# Designing a minibinder for an ArnR1-like winged helix-turn-helix protein

The target was an ArnR1-like winged helix-turn-helix domain-containing protein from a Candidatus Bathyarchaeota archaeon.

Target sequence: MAFERKFQLVKAVLLKLEKKPMRWTPLLKAMIQECGSPPRLYYTLKFLEKNGFAEKILIKDKPHWNITPKGRELLKALLFDAKN

Starting binder: SARKTLHEFRRAAIKELVGKQARRLGDPKYARLNAAVHKALNEVDMTSAQFARLIALIDAVFEDPKNNAEPLRQLLEFIAELLRNRTPLAAASQ

The predicted pose of the binder on its target:
């Protein structure tokens, strides 16, 4: 299910970013088994950015993907919803 | 709140999923379907299982648009059941 996988990928991406901001290449390496392709990860990140769940920030002048406070709220809801 | 944020996420995801497909296909029945799905999203506080089933039925409808009468019927019936048996989302959140 293409769309069901997209929703599962959102949770997985937010779990990685919860730990620390990540540059693209380390994030892709961490996610390749779940996302299956670089474009799927990229468009998931753009969806998260568009809706305020993720952002790009500069750390030592290098762009990193980062979870936002709203993204942490979404992640909490997704983890609770899975248990119940 | 986390529950409000979850509903925002679900609406945004479905807008991408159904809205794009309905516009692409152009048949008025898909515009009506999109409206029915969003009515359920706005009025029903869906469980995880209910949302997952909604997504699975939507996927089935758009998997083969030329032969989707049964998935479409099942989806519309499911939406009607959600609305009949709903815990009012708008009343709970206001």
């Amino acid at each position: 299910m293409a769309f069901e996988r997209k929703f599962q990928l959102v949770k997985a991406v937010l779990l990685k970013l919860e730990k620390k901001p990540m540059r693209w290449t380390p994030l892709l390496k961490a996610m390749i088994q779940e996302c299956g392709s670089p474009p799927r990860l990229y468009y998931t990140l753009k969806f998260l950015e568009k809706n305020g769940f993720a952002e790009k920030i500069l750390i030592k002048d290098k762009p990193h993907w980062n979870i936002t406070p709203k993204g942490r709220e979404l992640l909490k809801a997704l983890l609770f919803d899975a248990k119940n | 709140s986390a529950r409000k944020t979850l509903h925002e996420f679900r609406r945004a995801a479905i807008k991408e999923l159904v809205g794009k497909q309905a516009r692409r296909l152009g048949d008025p029945k898909y515009a009506r379907l999109n409206a029915a799905v969003h009515k359920a999203l706005n009025e029903v506080d869906m469980t995880s299982a209910q949302f997952a089933r909604l997504i699975a039925l939507i996927d089935a409808v758009f998997e083969d648009p030329k032969n989707n009468a049964e998935p479409l019927r099942q989806l519309l019936e499911f939406i009607a059941e959600l609305l009949r048996n709903r815990t009012p989302l708008a009343a709970a959140s206001q």

Nothing here was measured in a laboratory: every structure and every effect on binding is a computed prediction.

## The binder's first helix

The first mutant put isoleucine in place of the binder's Ala12, and it was predicted to bind worse. Alanine had rested against the target's Phe47. Isoleucine kept that contact and also reached the target's Asn51, so it touched more without helping. One inference is that this spot has little room for a larger side chain.

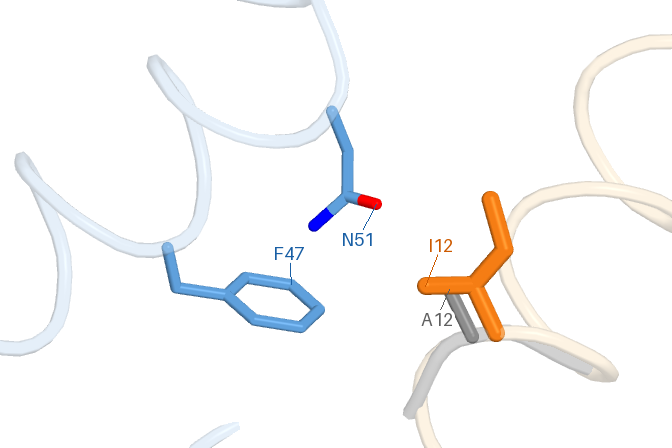
Isoleucine in place of Ala12 beside target Phe47 and Asn51, with the old side chain gray, the new one orange and target residues blue. Each close-up shows one of several predicted models, with close polar atoms joined by dashes; the text goes by what most predictions agree on, which may be fewer bonds.

With tyrosine in place of the binder's Leu6, predicted binding was essentially unchanged. Leucine had touched the target's Ala77, while the longer tyrosine also lay against Leu78 and Asp81 and formed a hydrogen bond to the latter. Elsewhere, the binder's Arg3 lost its salt bridge to that aspartate, and its Ala13 and Phe51 left the target's Phe7. Gains and losses may have canceled, and the starting design remained the running best.

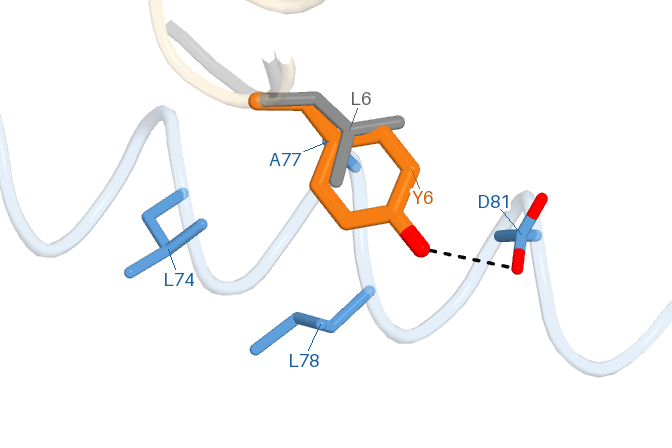
Tyrosine in place of Leu6, with target Leu74, Ala77, Leu78 and Asp81.

Isoleucine in place of the binder's Phe9 came next, and predicted affinity decreased sharply. The phenyl ring had sat in a hydrophobic pocket formed by the target's Phe7, Val10, Phe47, Phe53 and Leu74. Isoleucine no longer reached Val10, and the binder's Phe51 and Ile55 lost touch with target Phe7. A shorter, branched side chain probably could not fill a space suited to a flat ring.

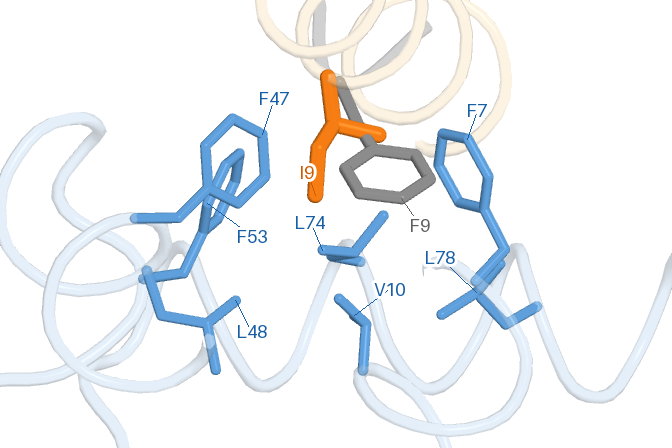
Isoleucine in place of Phe9, among target Phe7, Val10, Phe47, Phe53 and Leu74.

## The third helix

Glutamate in place of the binder's Asp59 was predicted to be harmless. Both acids lay against the target's Met1 and Phe3, and the longer glutamate added a hydrogen bond to the backbone of Phe3. Such a bond near a chain end may be worth little, since water can satisfy the same groups. The swap was not kept.

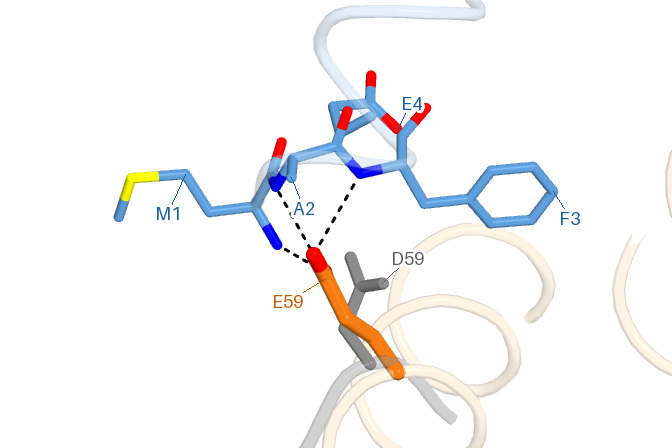
Glutamate in place of Asp59, near target Met1, Ala2, Phe3 and Glu4.

Asparagine in place of the binder's Ser48 also left predicted binding about where it was. Either small polar residue touched the target's Asp81. In this mutant, the binder's Arg3 and Arg10 both lost their salt bridges to Asp81, while its Thr5 gained a contact with target Phe53. That suggested these charge pairs contributed little. The running best kept its serine.

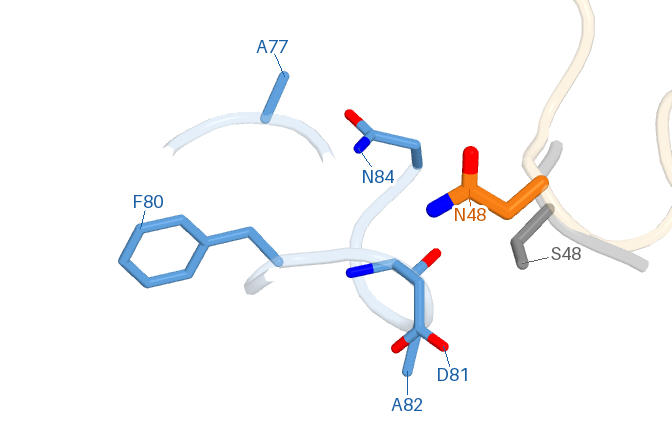
Asparagine in place of Ser48, with target Asp81 and its neighbors.

## Along the first helix toward its tip

Methionine in place of the binder's Ala12 was predicted to be harmful. This long, flexible side chain gave up alanine's contact with the target's Phe47 and touched Asn51 instead. As with isoleucine, the extra bulk extended toward a polar residue, which supported the idea that a methyl group was enough here.

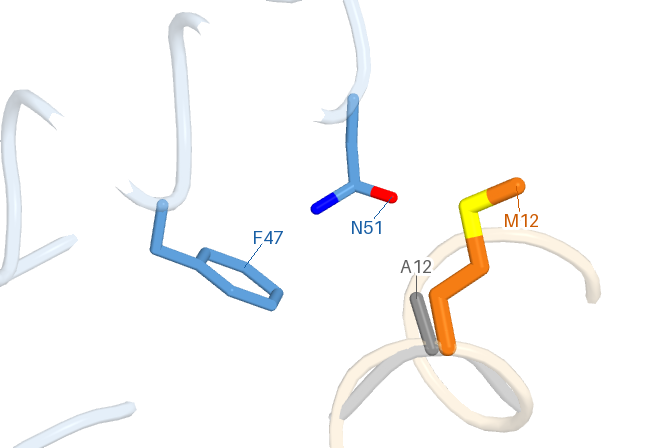
Methionine in place of Ala12, with target Phe47 and Asn51.

For isoleucine in place of the binder's Thr5, predicted affinity hardly moved. Threonine had touched the target's Glu73 and Leu74, with a hydrogen bond to Glu73. Isoleucine gave up the bond but extended the packing to target Phe53 and Lys70. Polar and nonpolar contacts seemed to trade evenly here, and threonine stayed.

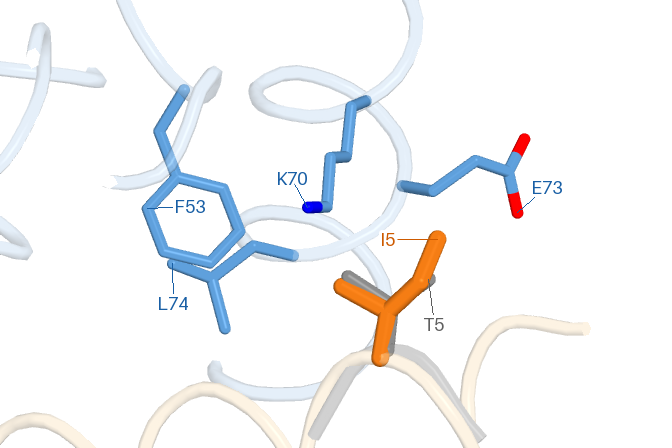
Isoleucine in place of Thr5, with target Phe53, Lys70, Glu73 and Leu74.

Leucine in place of the binder's Ala2 improved predicted binding. Alanine had touched the target's Ala77, whereas leucine lay against Glu73 and Lys76. Both are charged at their tips, but their hydrocarbon stems offer a surface that leucine could plausibly cover. The gain came even though the binder's Arg3 lost its salt bridge to target Asp81. This mutant became the running best, so Leu2 was carried forward.

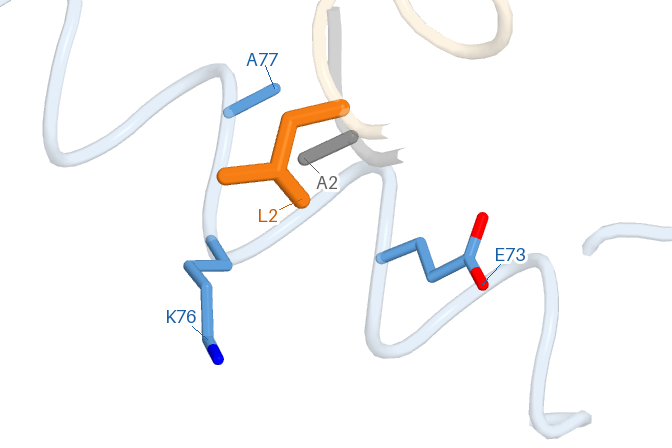
Leucine in place of Ala2, with target Glu73, Lys76 and Ala77.

## Where the first and third helices face the target

The next mutant combined tyrosine in place of the binder's Leu6 with aspartate in place of its Ala52, and it was predicted to bind better. Tyrosine again spread from the target's Ala77 to Leu78 and Asp81, this time without the hydrogen bond. Neither residue at position 52 made a lasting contact with the target. The binder's Arg10 exchanged its salt bridge to target Asp81 for packing against Phe7.

Tyrosine alone had made no difference before Leu2 was present, and aspartate was never tried alone, so neither swap could be given the credit. Both entered the running best.

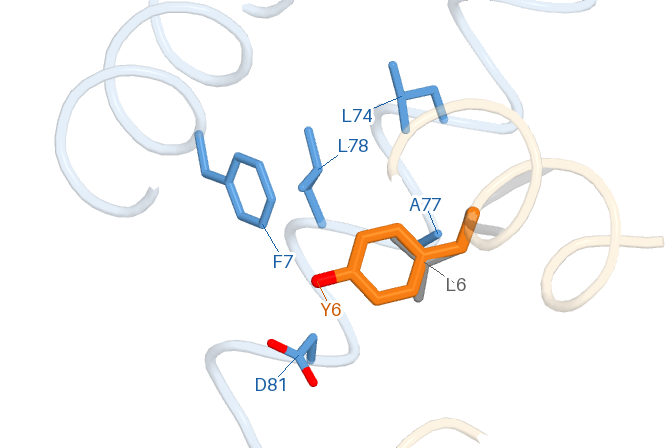
Tyrosine in place of Leu6, with target Phe7, Leu74, Ala77, Leu78 and Asp81.

## The aromatic pocket and its rim

Tryptophan in place of the binder's Glu8, together with arginine in place of its Phe9, was predicted to be very harmful. Glu8 had formed a salt bridge with the target's Lys70, and Phe9 had filled the hydrophobic pocket. The mutant could not be placed on the target with confidence, so its contacts were unknown. Burying a charge in that pocket would probably be costly, but the effects of the two swaps could not be separated.

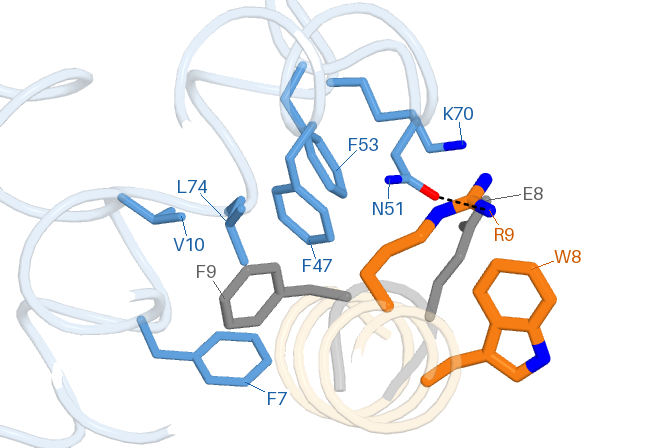
Tryptophan in place of Glu8 and arginine in place of Phe9, with target Phe7, Val10, Phe47, Phe53, Lys70 and Leu74.

Leucine in place of the binder's Phe9 greatly reduced predicted binding. Like isoleucine, it still touched the target's Phe7, Phe47, Phe53 and Leu74 but fell short of Val10. The binder's Tyr6 also left target Ala77. With both aliphatic replacements faring so poorly, hydrophobicity alone seemed insufficient; the pocket probably needed the ring's reach and shape.

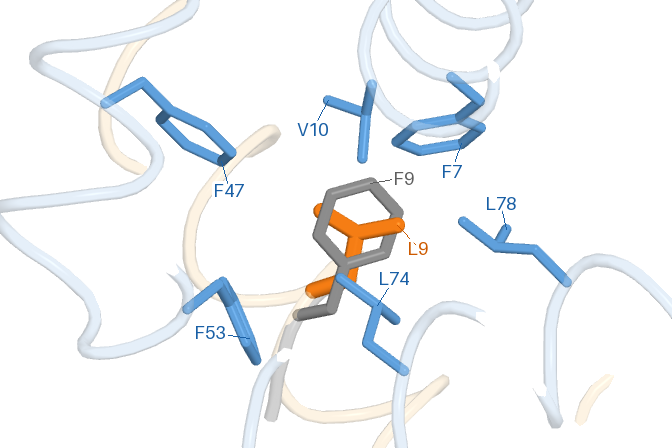
Leucine in place of Phe9, among target Phe7, Val10, Phe47, Phe53 and Leu74.

## From the start of the first helix to the Phe47 surface

With lysine in place of the binder's Leu2, predicted affinity decreased. Lysine kept the contact with the target's Lys76 but lost the one with Glu73, forming no salt bridge to it. The binder's Arg10 also came away from target Phe7. Putting one positive charge beside another while removing leucine's nonpolar cover was a likely explanation.

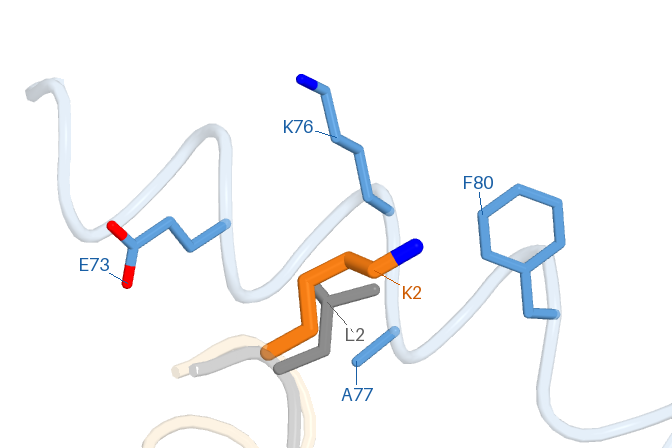
Lysine in place of Leu2, with target Glu73, Lys76, Ala77 and Phe80.

Aspartate in place of the binder's Ala12 was predicted to bind far worse. It touched the target's Phe47, as alanine had, and Asn51 as well. Every larger residue tried here had reached Asn51 and lost ground. Aspartate probably paid a further price for holding a carboxylate against an aromatic ring, partly away from water.

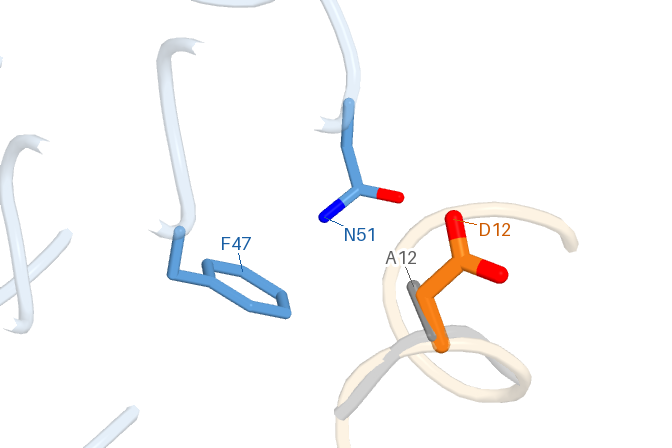
Aspartate in place of Ala12, with target Phe47 and Asn51.

Phenylalanine in place of the binder's Ser1 reduced predicted binding. Serine, at the very end of the chain, had only grazed the target's Glu73, and the ring found no consistent partner. These contacts did not explain the loss, although an exposed hydrophobic group has little to offer.

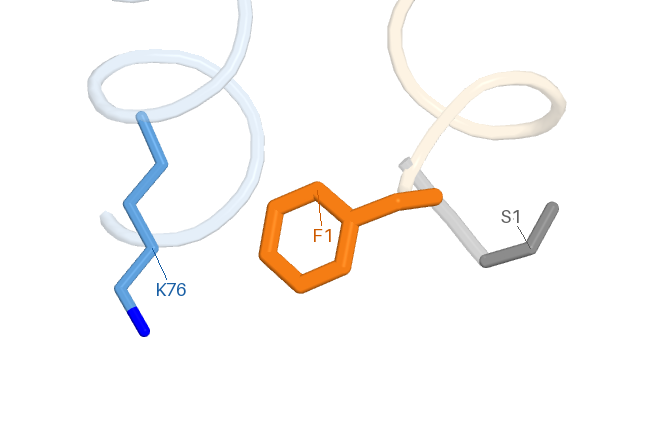
Phenylalanine in place of Ser1 near target Lys76, with the old binder laid onto the new pose.

## Around the target's Phe3, Lys6 and Phe7

One mutant carried glutamine in place of both Arg10 and Ala13 of the binder, and predicted affinity decreased steeply. Arg10 had lain against the target's Phe7, while Gln10 held no stable contact. Ala13 had touched the target's Lys6; Gln13 kept that contact, reached Phe3 and formed a hydrogen bond to its backbone. Lost packing at position 10 or crowding at position 13 could have been responsible, and neither swap was tested alone.

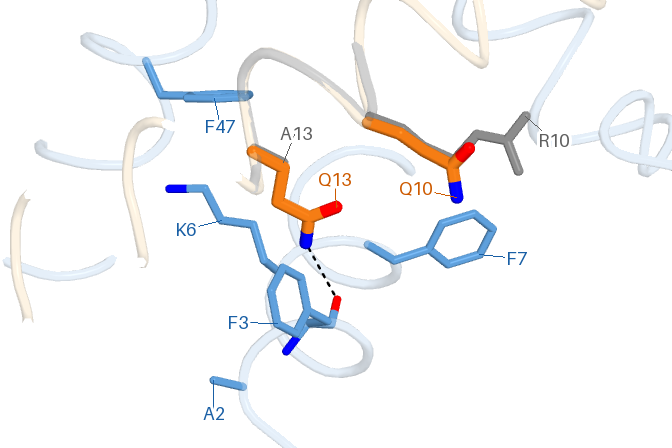
Glutamine in place of Arg10 and Ala13, with target Phe3, Lys6, Phe7 and Phe47.

Valine in place of the binder's Glu16 was predicted to be severely harmful. In the running best, glutamate both touched the target's Phe47 and formed a salt bridge with its Lys6. Valine kept only the Phe47 contact, and the binder's Ile58 lost hold of target Phe3. The missing charge pair was a likely cause, though valine is also a poorer helix former.

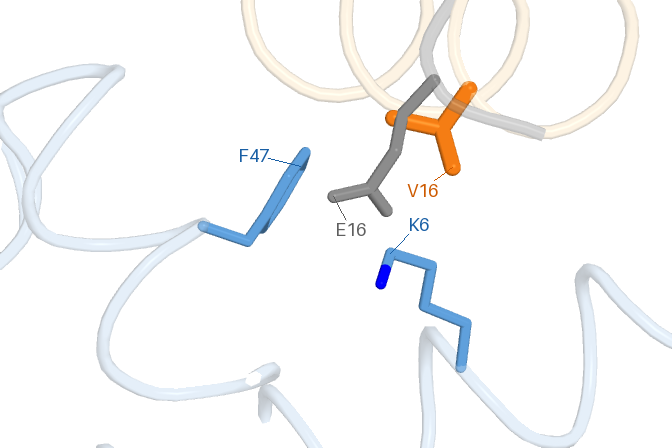
Valine in place of Glu16, with target Lys6 and Phe47.

Glutamate in place of the binder's Ile55 was predicted to be helpful. Both side chains lay against the target's Phe3 and Phe7, and no new salt bridge or hydrogen bond appeared, so the contacts left the gain unexplained. Glutamate's stem may have preserved the packing while its charge stayed in water. This mutant became the running best.

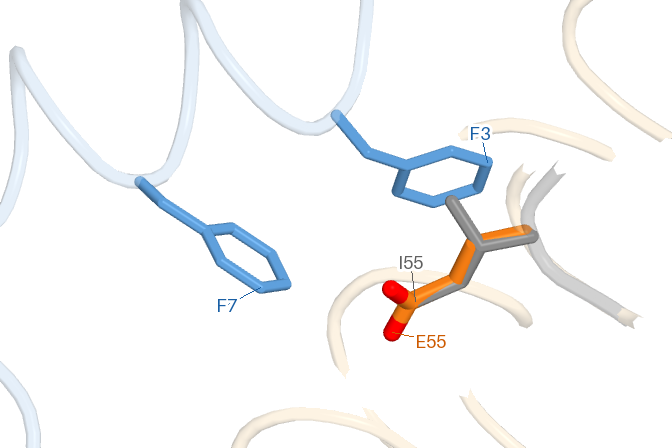
Glutamate in place of Ile55, with target Phe3 and Phe7.

## What this target wants from a binder

The best design overall carried Leu2, Tyr6, Asp52 and Glu55. It was predicted to bind far better than the starting design, with a confidently modelled interface.

Final binder: SLRKTYHEFRRAAIKELVGKQARRLGDPKYARLNAAVHKALNEVDMTSAQFDRLEALIDAVFEDPKNNAEPLRQLLEFIAELLRNRTPLAAASQ

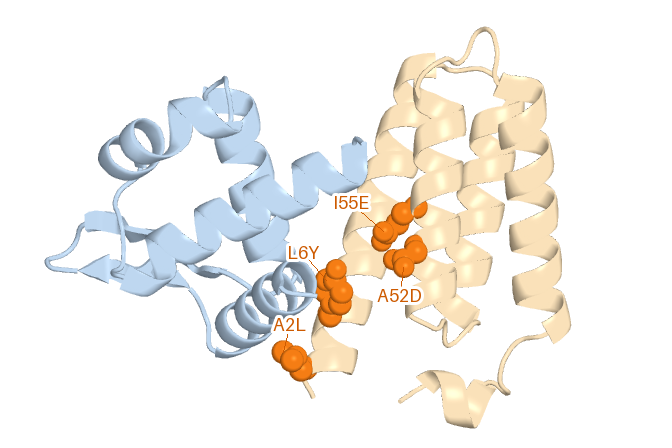
The final complex, with the target pale blue, the binder pale orange and side chains that differ from the start as orange spheres.

The predictions favored a first helix anchored by Phe9 in the pocket of target Phe7, Val10, Phe47, Phe53 and Leu74. They also favored a small alanine at binder position 12 against target Phe47, glutamate at 16 to pair with target Lys6, and leucine at 2 across target Glu73 and Lys76. Arg10 and Ala13 were worth retaining, though they were only tested together.

On the binder's third helix, glutamate was preferred to isoleucine at position 55, beside target Phe3 and Phe7. Tyr6 and Asp52 were favored as a pair. Positions 5, 48 and 59 tolerated the swaps tried, and salt bridges to target Asp81 appeared dispensable.

The predictions argued against smaller aliphatic residues at binder position 9, bulk or negative charge at 12, valine at 16, lysine at 2 and phenylalanine at 1. Extra contacts alone did not reliably improve predicted binding; the size and chemistry of each side chain had to suit its site.